Designing a minibinder against ScpB

We begin with a phenylalanine on the target, which offers a binder both a hydrophobic side chain to lean on and a backbone to hydrogen-bond with. It belongs to ScpB, a subunit of the SMC-Scp complex from Acetilactobacillus jinshanensis.

Here is the target: MREDSLVITKCARVEGLLYVTGDTGLTVNQLVSVTSLSKNRIELSLKKLNQRFSNDDDCPFQLLNIHGRYQLITKKALNVDIQRYFKNTHTSILTSAALETLTIIAYNQPVTRIEVDDIRGVNSSVTIEKLLRQKLIKKAGRKKTLGNPIMFKTTDEFLNLFGLKNIKQLPKIKK

And here is our starting minibinder, 64 residues in three helices: SKLYRDAAEFFRAYLDFKAAKERADEAGGPTPESFIALSHLRRVARKYPDLLEGIHEMVERAVQ

Modelled complex:
Amino acid sequence: MREDSLVITKCARVEGLLYVTGDTGLTVNQLVSVTSLSKNRIELSLKKLNQRFSNDDDCPFQLLNIHGRYQLITKKALNVDIQRYFKNTHTSILTSAALETLTIIAYNQPVTRIEVDDIRGVNSSVTIEKLLRQKLIKKAGRKKTLGNPIMFKTTDEFLNLFGLKNIKQLPKIKK
Amino acid sequence: SKLYRDAAEFFRAYLDFKAAKERADEAGGPTPESFIALSHLRRVARKYPDLLEGIHEMVERAVQ
């Protein structure tokens, strides 16, 4: 067959399929089905790919295996570039400080500014004002302590931002 | 503390992916941006498996 004269290795076929499927990845059985290669040949190809990725500093990828599903992902060394890419594309409206503060409020609500400051170790007045302006938090009464400080809690806007029906769907933080 | 900074790192990756997916859906399917963002989100989620219960369910909902 004329296409048989076009040489591409079994490893390259597997890598290409993992690239195309992206975040879905593929199982060995799915790779067998698509390629018509034996299970042993697929497993050998995956081993060779993993070895090459690990040993080649010019390769930006590594092979992730979660319960038999293989995915092509970027190496940890790219994390700084990836973080810079998302910062430069304005994909998030919250600063790191604001998001840390929001996280503390979400897990400790109702909570005062001083309590947030104690957890963060820095003053949170600016970040709390920003979160109020963005309607991600709201005032939740005053605490019965000296000075009667305002308490804060998350809003329905916070739930919408994180795709939650209610606060119970927020992943629970251990301890 | 480090506990809440680590949780915030996951939520950052989550929000970045949701924004990228919304743009990908408007574009008619996955884009390089949404692929990169999801890859990063999964890496961060794997980094903190003992920190947050329900982290993978939250990722799974966002992917749908």

That phenylalanine is F162. The binder's first helix lies across it and across the target helix bearing L99, T103 and Y107, while the loop after the binder's second helix follows the target's tail, P171 to K174. Residues numbered up to 64 here are the binder's, and higher ones the target's. All structures and outcomes are computed predictions, with no experiment behind them. Each variant is built on, and compared with, the best so far, our working design.

1. After F11L+R12I, the binder is predicted to bind far more loosely. In the first helix, F11 spans the target's L99, T103, Y107, F162 and L170, whereas leucine reaches only T103 and F162. Isoleucine at 12 touches S96 and L99 but cannot replace arginine's hydrogen bonds to S92 and the backbone of L94 and T95. Either loss could be responsible.

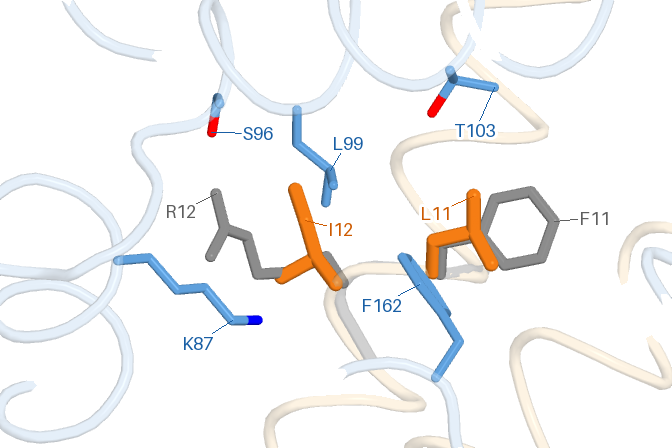
F11L+R12I near S96, L99, T103 and F162, with the old binder laid onto the new pose, old side chains gray, new ones orange and target residues blue. Dashes in these pictures mark polar contacts in a single prediction; the text goes by what most predictions agree on, which may be fewer bonds.

2. Against the target, the F11W+L15R variant is expected to perform worse than the working design. Tryptophan hydrogen-bonds to Y107 and reaches P171, but leaves L99 and T103. Arginine, a turn along, keeps leucine's contacts with L161 and F162 while bringing charge to a hydrophobic patch. The whole binder shifts, and we cannot divide the blame.

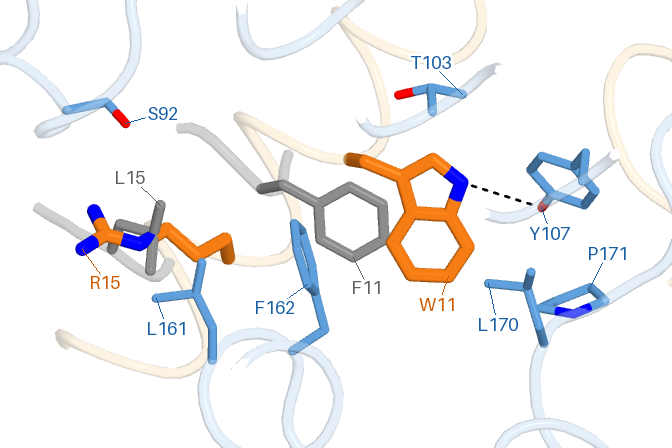
F11W+L15R among the target's Y107, L161, F162, L170 and P171.

3. With A8D, predicted binding deteriorates. This first-helix alanine rests on the target's L99. Aspartate keeps that contact and adds a hydrogen bond to the E100 backbone, while the binder's R5 loses touch with E100. Plausibly, placing a carboxylate beside a leucine and another acid costs more than the bond repays.

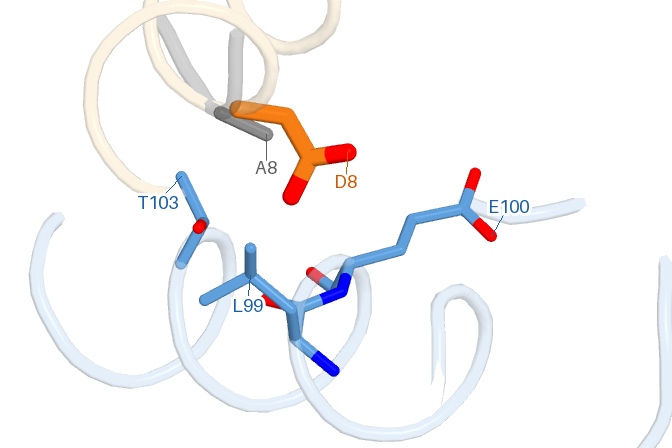
A8D beside the target's L99, E100 and T103.

4. The modelled effect of R12W on binding is detrimental. Tryptophan lies against the target's L94 and L99, but arginine's hydrogen bonds to S92, L94 and T95 disappear. With position 12 changed alone, we can infer that this target loop prefers arginine's hydrogen-bond donors to added bulk.

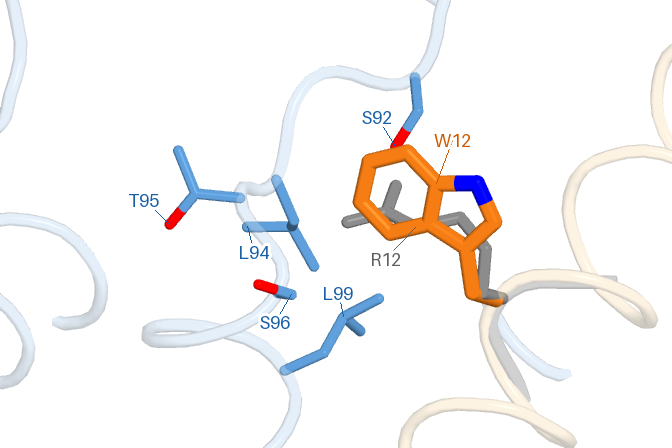
R12W beside the target's S92, L94, T95 and L99.

5. After A7I, the binder is predicted to bind tighter. Alanine, in the first helix, only grazes the target's T103 and I173; isoleucine settles against both and reaches Y107. Filling this gap seems to outweigh the contacts lost elsewhere with the target's I82 and F86. We carry A7I forward.

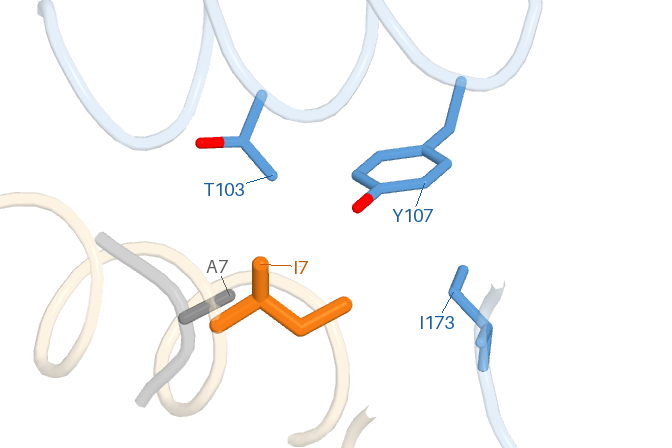
A7I among the target's T103, Y107 and I173.

6. The L3A+E33D variant is expected to perform on par with the working design. Shortening L3 in the first helix removes its contact with the target's I173. In the second helix, E33 hardly meets H90, whereas aspartate hydrogen-bonds to Y85 and H90. The effects may cancel, or both may be small. We keep neither substitution.

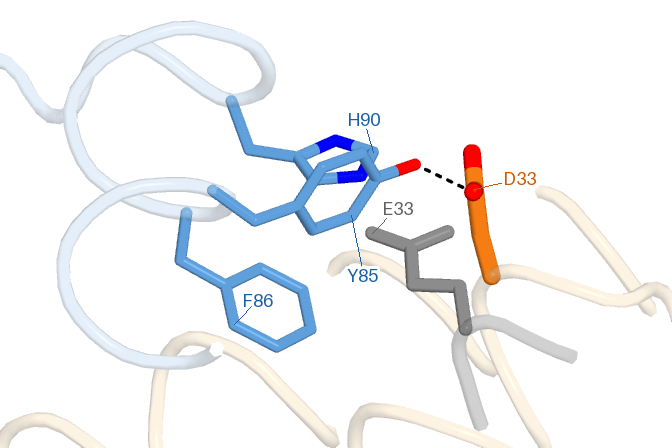
E33D near the target's Y85, F86 and H90.

7. With I7V, predicted binding holds steady. Valine retains the target's T103 and I173 but falls short of Y107, suggesting that the retained contacts are the ones that matter for a branched side chain here. Isoleucine stays.

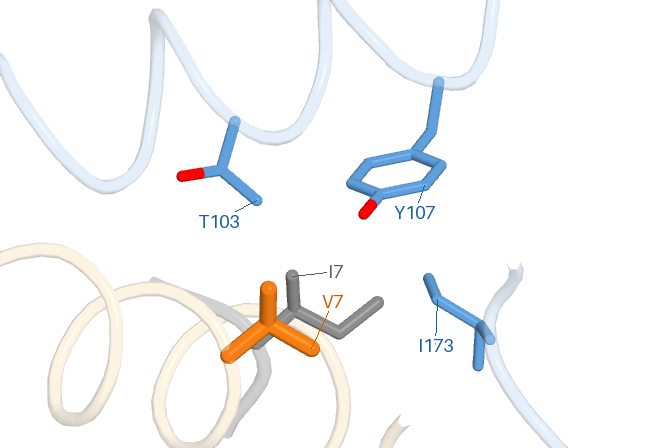
I7V among the target's T103, Y107 and I173.

8. The modelled effect of S1K+R12F is unfavorable. At the binder's tip, serine has a backbone hydrogen bond with the target's I119, which lysine merely brushes. Phenylalanine at 12 keeps L99 but forfeits the bonds to the L94 and T95 backbone. That echoes R12W, although S1K may contribute too.

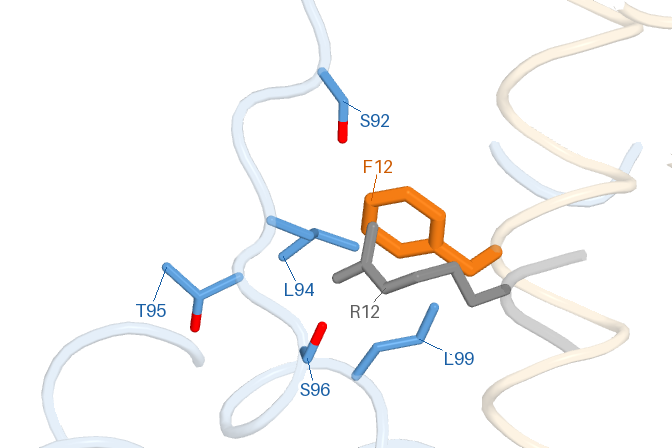
R12F beside the target's S92, L94, T95 and L99.

9. After E53D, the binder is predicted to bind as before. The shorter loop residue packs less against the target's K172, yet still touches K174 and keeps its backbone hydrogen bond with K172. That bond needs no particular side chain, which may explain the tolerance. We retain glutamate.

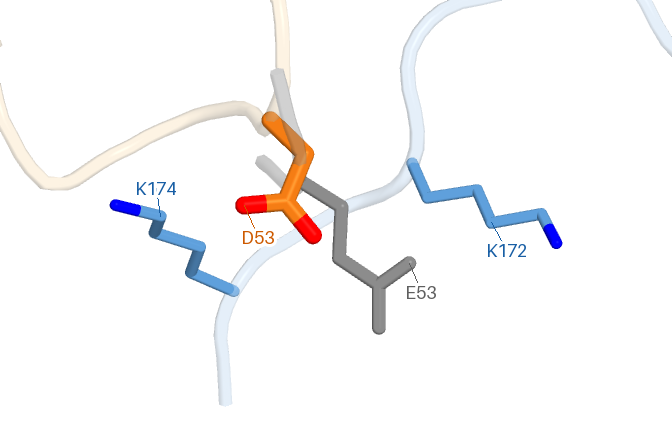
E53D alongside the target's K172 and K174.

10. The E33A variant is expected to match the working design. Glutamate only skims the target's H90, and alanine only skims Y85 and F86, so there is apparently little to lose by removing the charge.

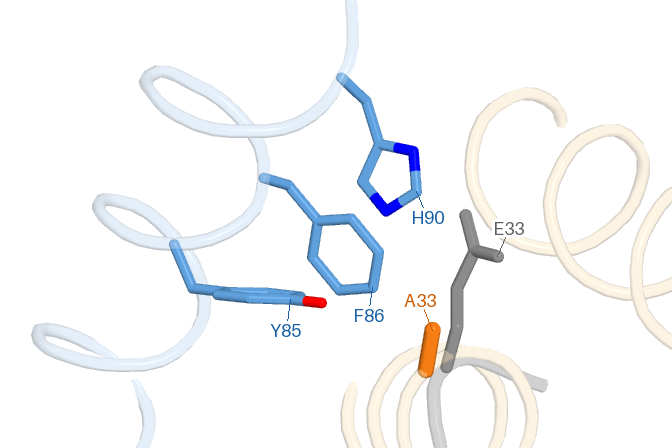
E33A near the target's Y85, F86 and H90.

11. With E33T, predicted binding is essentially unchanged. A glancing contact with the target's H90 gives way to one with Y85. Position 33 looks peripheral, and it remains glutamate.

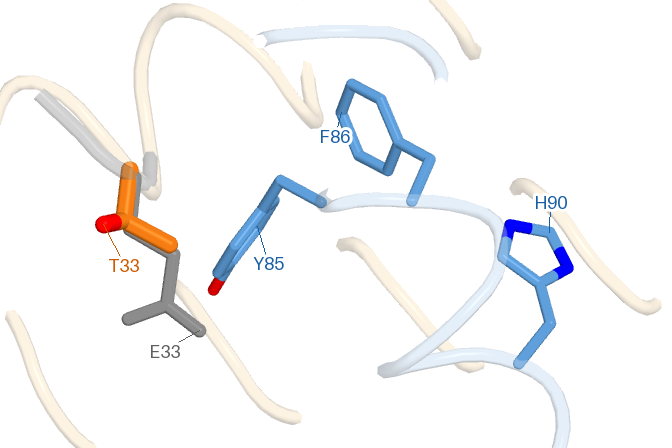
E33T near the target's Y85, F86 and H90.

12. The modelled effect of K18R on binding is favorable. Lysine, further along the first helix, makes only faint contact with the target's L161, F162 and G163. Arginine lies against F162 and hydrogen-bonds to the backbone of N160 and L161. Its broad, flat guanidinium group suits both packing and bonding, and either could explain the gain. K18R joins the working design.

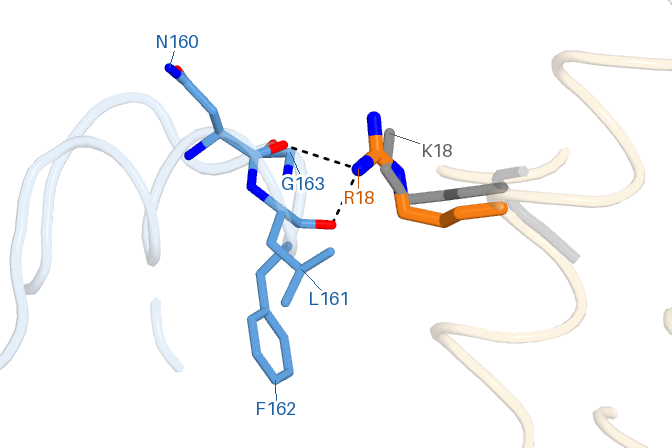
K18R beside the target's N160, L161, F162 and G163.

13. After I36M+P49E, the binder is predicted to bind tighter. Both positions are in the second helix. Neither residue at 36 has a lasting target contact. At 49, proline scarcely reaches the target's K174, while glutamate hydrogen-bonds to it through its own backbone; meanwhile the binder's D50 loses its salt bridge to K174. The new bond may help, but the contacts do not settle which substitution matters. We carry both forward.

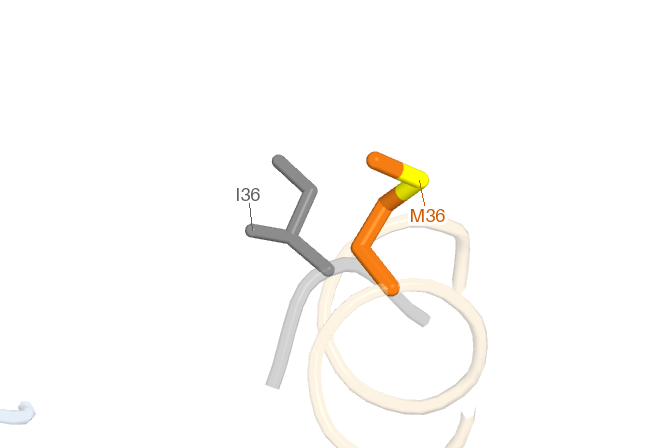
I36M, with no target residue close enough to be drawn.

14. The F10V+L52Y variant is expected to perform far worse than the working design. In the first helix, valine gives up F10's slight contact with the target's P171. In the loop, L52 rests on P171 and I173, but tyrosine holds only I173, and the binder's Y4 slips off I173. Packing around the target's tail seems disturbed, through either substitution or both.

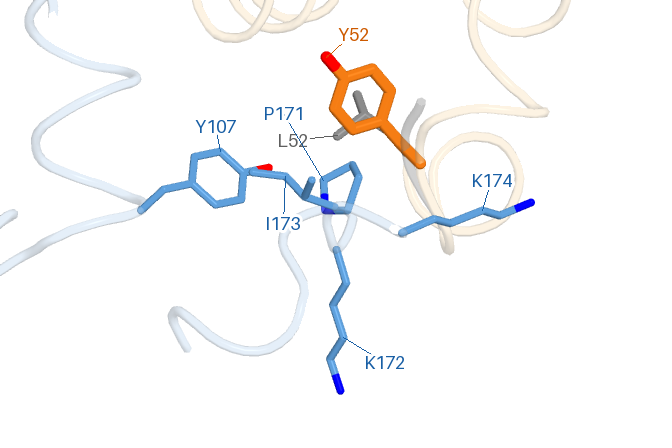
L52Y near the target's Y107 and P171 to K174.

15. With L15Y, predicted binding deteriorates sharply. Leucine sits against the target's L161 and F162. Tyrosine keeps L161 but trades F162 for I93, and the binder's F11 loses L99. The long, polar-tipped ring probably fits this space poorly and unsettles its neighbor.

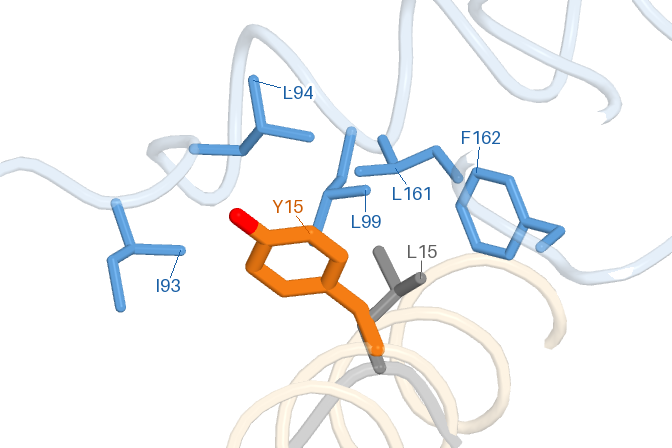
L15Y among the target's I93, L99, L161 and F162.

16. The modelled effect of L51I is neutral. At the end of the second helix, both residues make the same backbone-to-backbone hydrogen bond with the target's K174, so the branching of the side chain appears unimportant. Leucine stays.

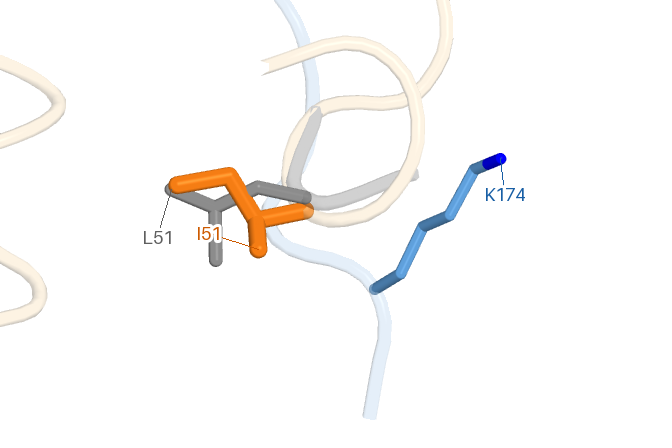
L51I next to the target's K174.

17. After L15F, the binder is predicted to bind more loosely. Phenylalanine keeps the target's L161 and F162 and even adds L99, so the contacts alone do not explain the decline. Taken with L15Y, it suggests that an aromatic ring fits less well than leucine, even without a hydroxyl.

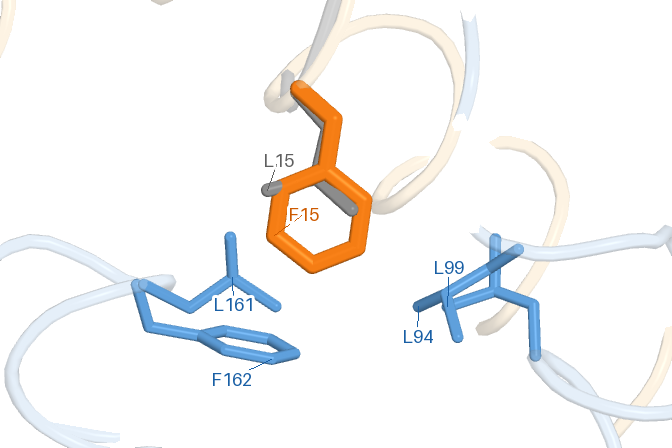
L15F near the target's L99, L161 and F162, with the old binder laid onto the new pose.

18. The R18L variant is expected to perform on par with the working design. Leucine loses the hydrogen bonds to the target's N160 and L161 but still lies against F162. Arginine's advantage over lysine may therefore owe more to packing than to those bonds. We keep arginine.

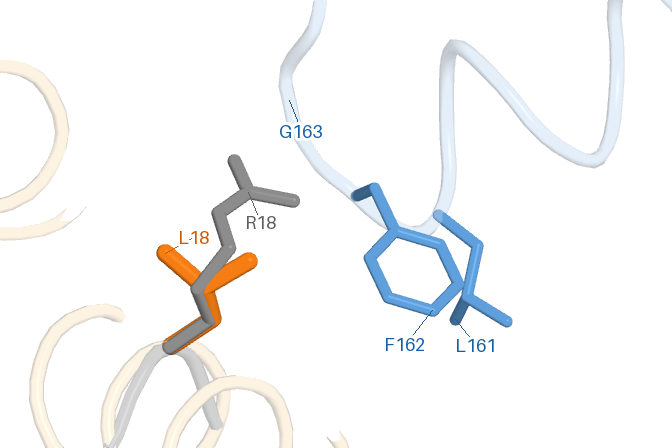
R18L near the target's L161, F162 and G163, with the old binder laid onto the new pose.

The best design of the series carries A7I+K18R+I36M+P49E. Its interface is modelled with confidence, and its predicted binding is far better than that of the start.

Here is its sequence: SKLYRDIAEFFRAYLDFRAAKERADEAGGPTPESFMALSHLRRVARKYEDLLEGIHEMVERAVQ

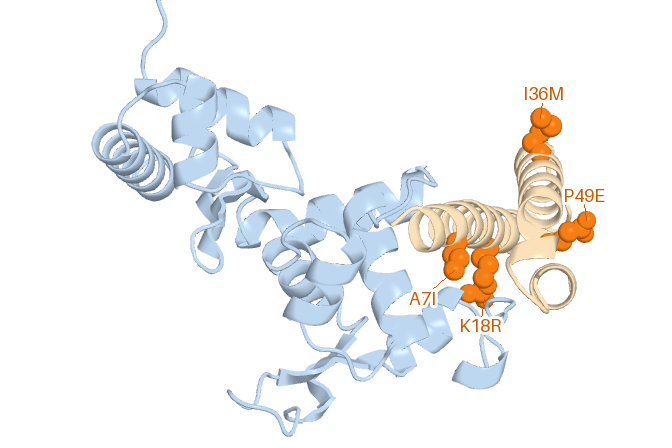
The whole final complex, with the target pale blue, the binder pale orange and the side chains of A7I+K18R+I36M+P49E as orange spheres.

So what does ScpB want from a binder? The predictions favor a first helix with a closely fitted hydrophobic face. On the binder, that means isoleucine or valine at 7 against the target's T103 and I173, leucine at 15 against L161 and F162, and arginine or leucine at 18 lying on F162. Arginine at 12 supplies hydrogen bonds to the target's loop around L94. The binder's Y4 and F11 both make broad aromatic contacts, although Y4 is never varied and F11 changes only alongside other substitutions.

Along the target's tail, binder positions 49, 51 and 53 bond through their backbones, while L52 covers P171 and I173. Conservative substitutions at 51 and 53 are tolerated, and position 33 is permissive. The predictions argue against aspartate in place of alanine at 8 and against aromatic rings at 12 or 15, and the paired substitutions counsel caution in replacing F10, F11 or L52.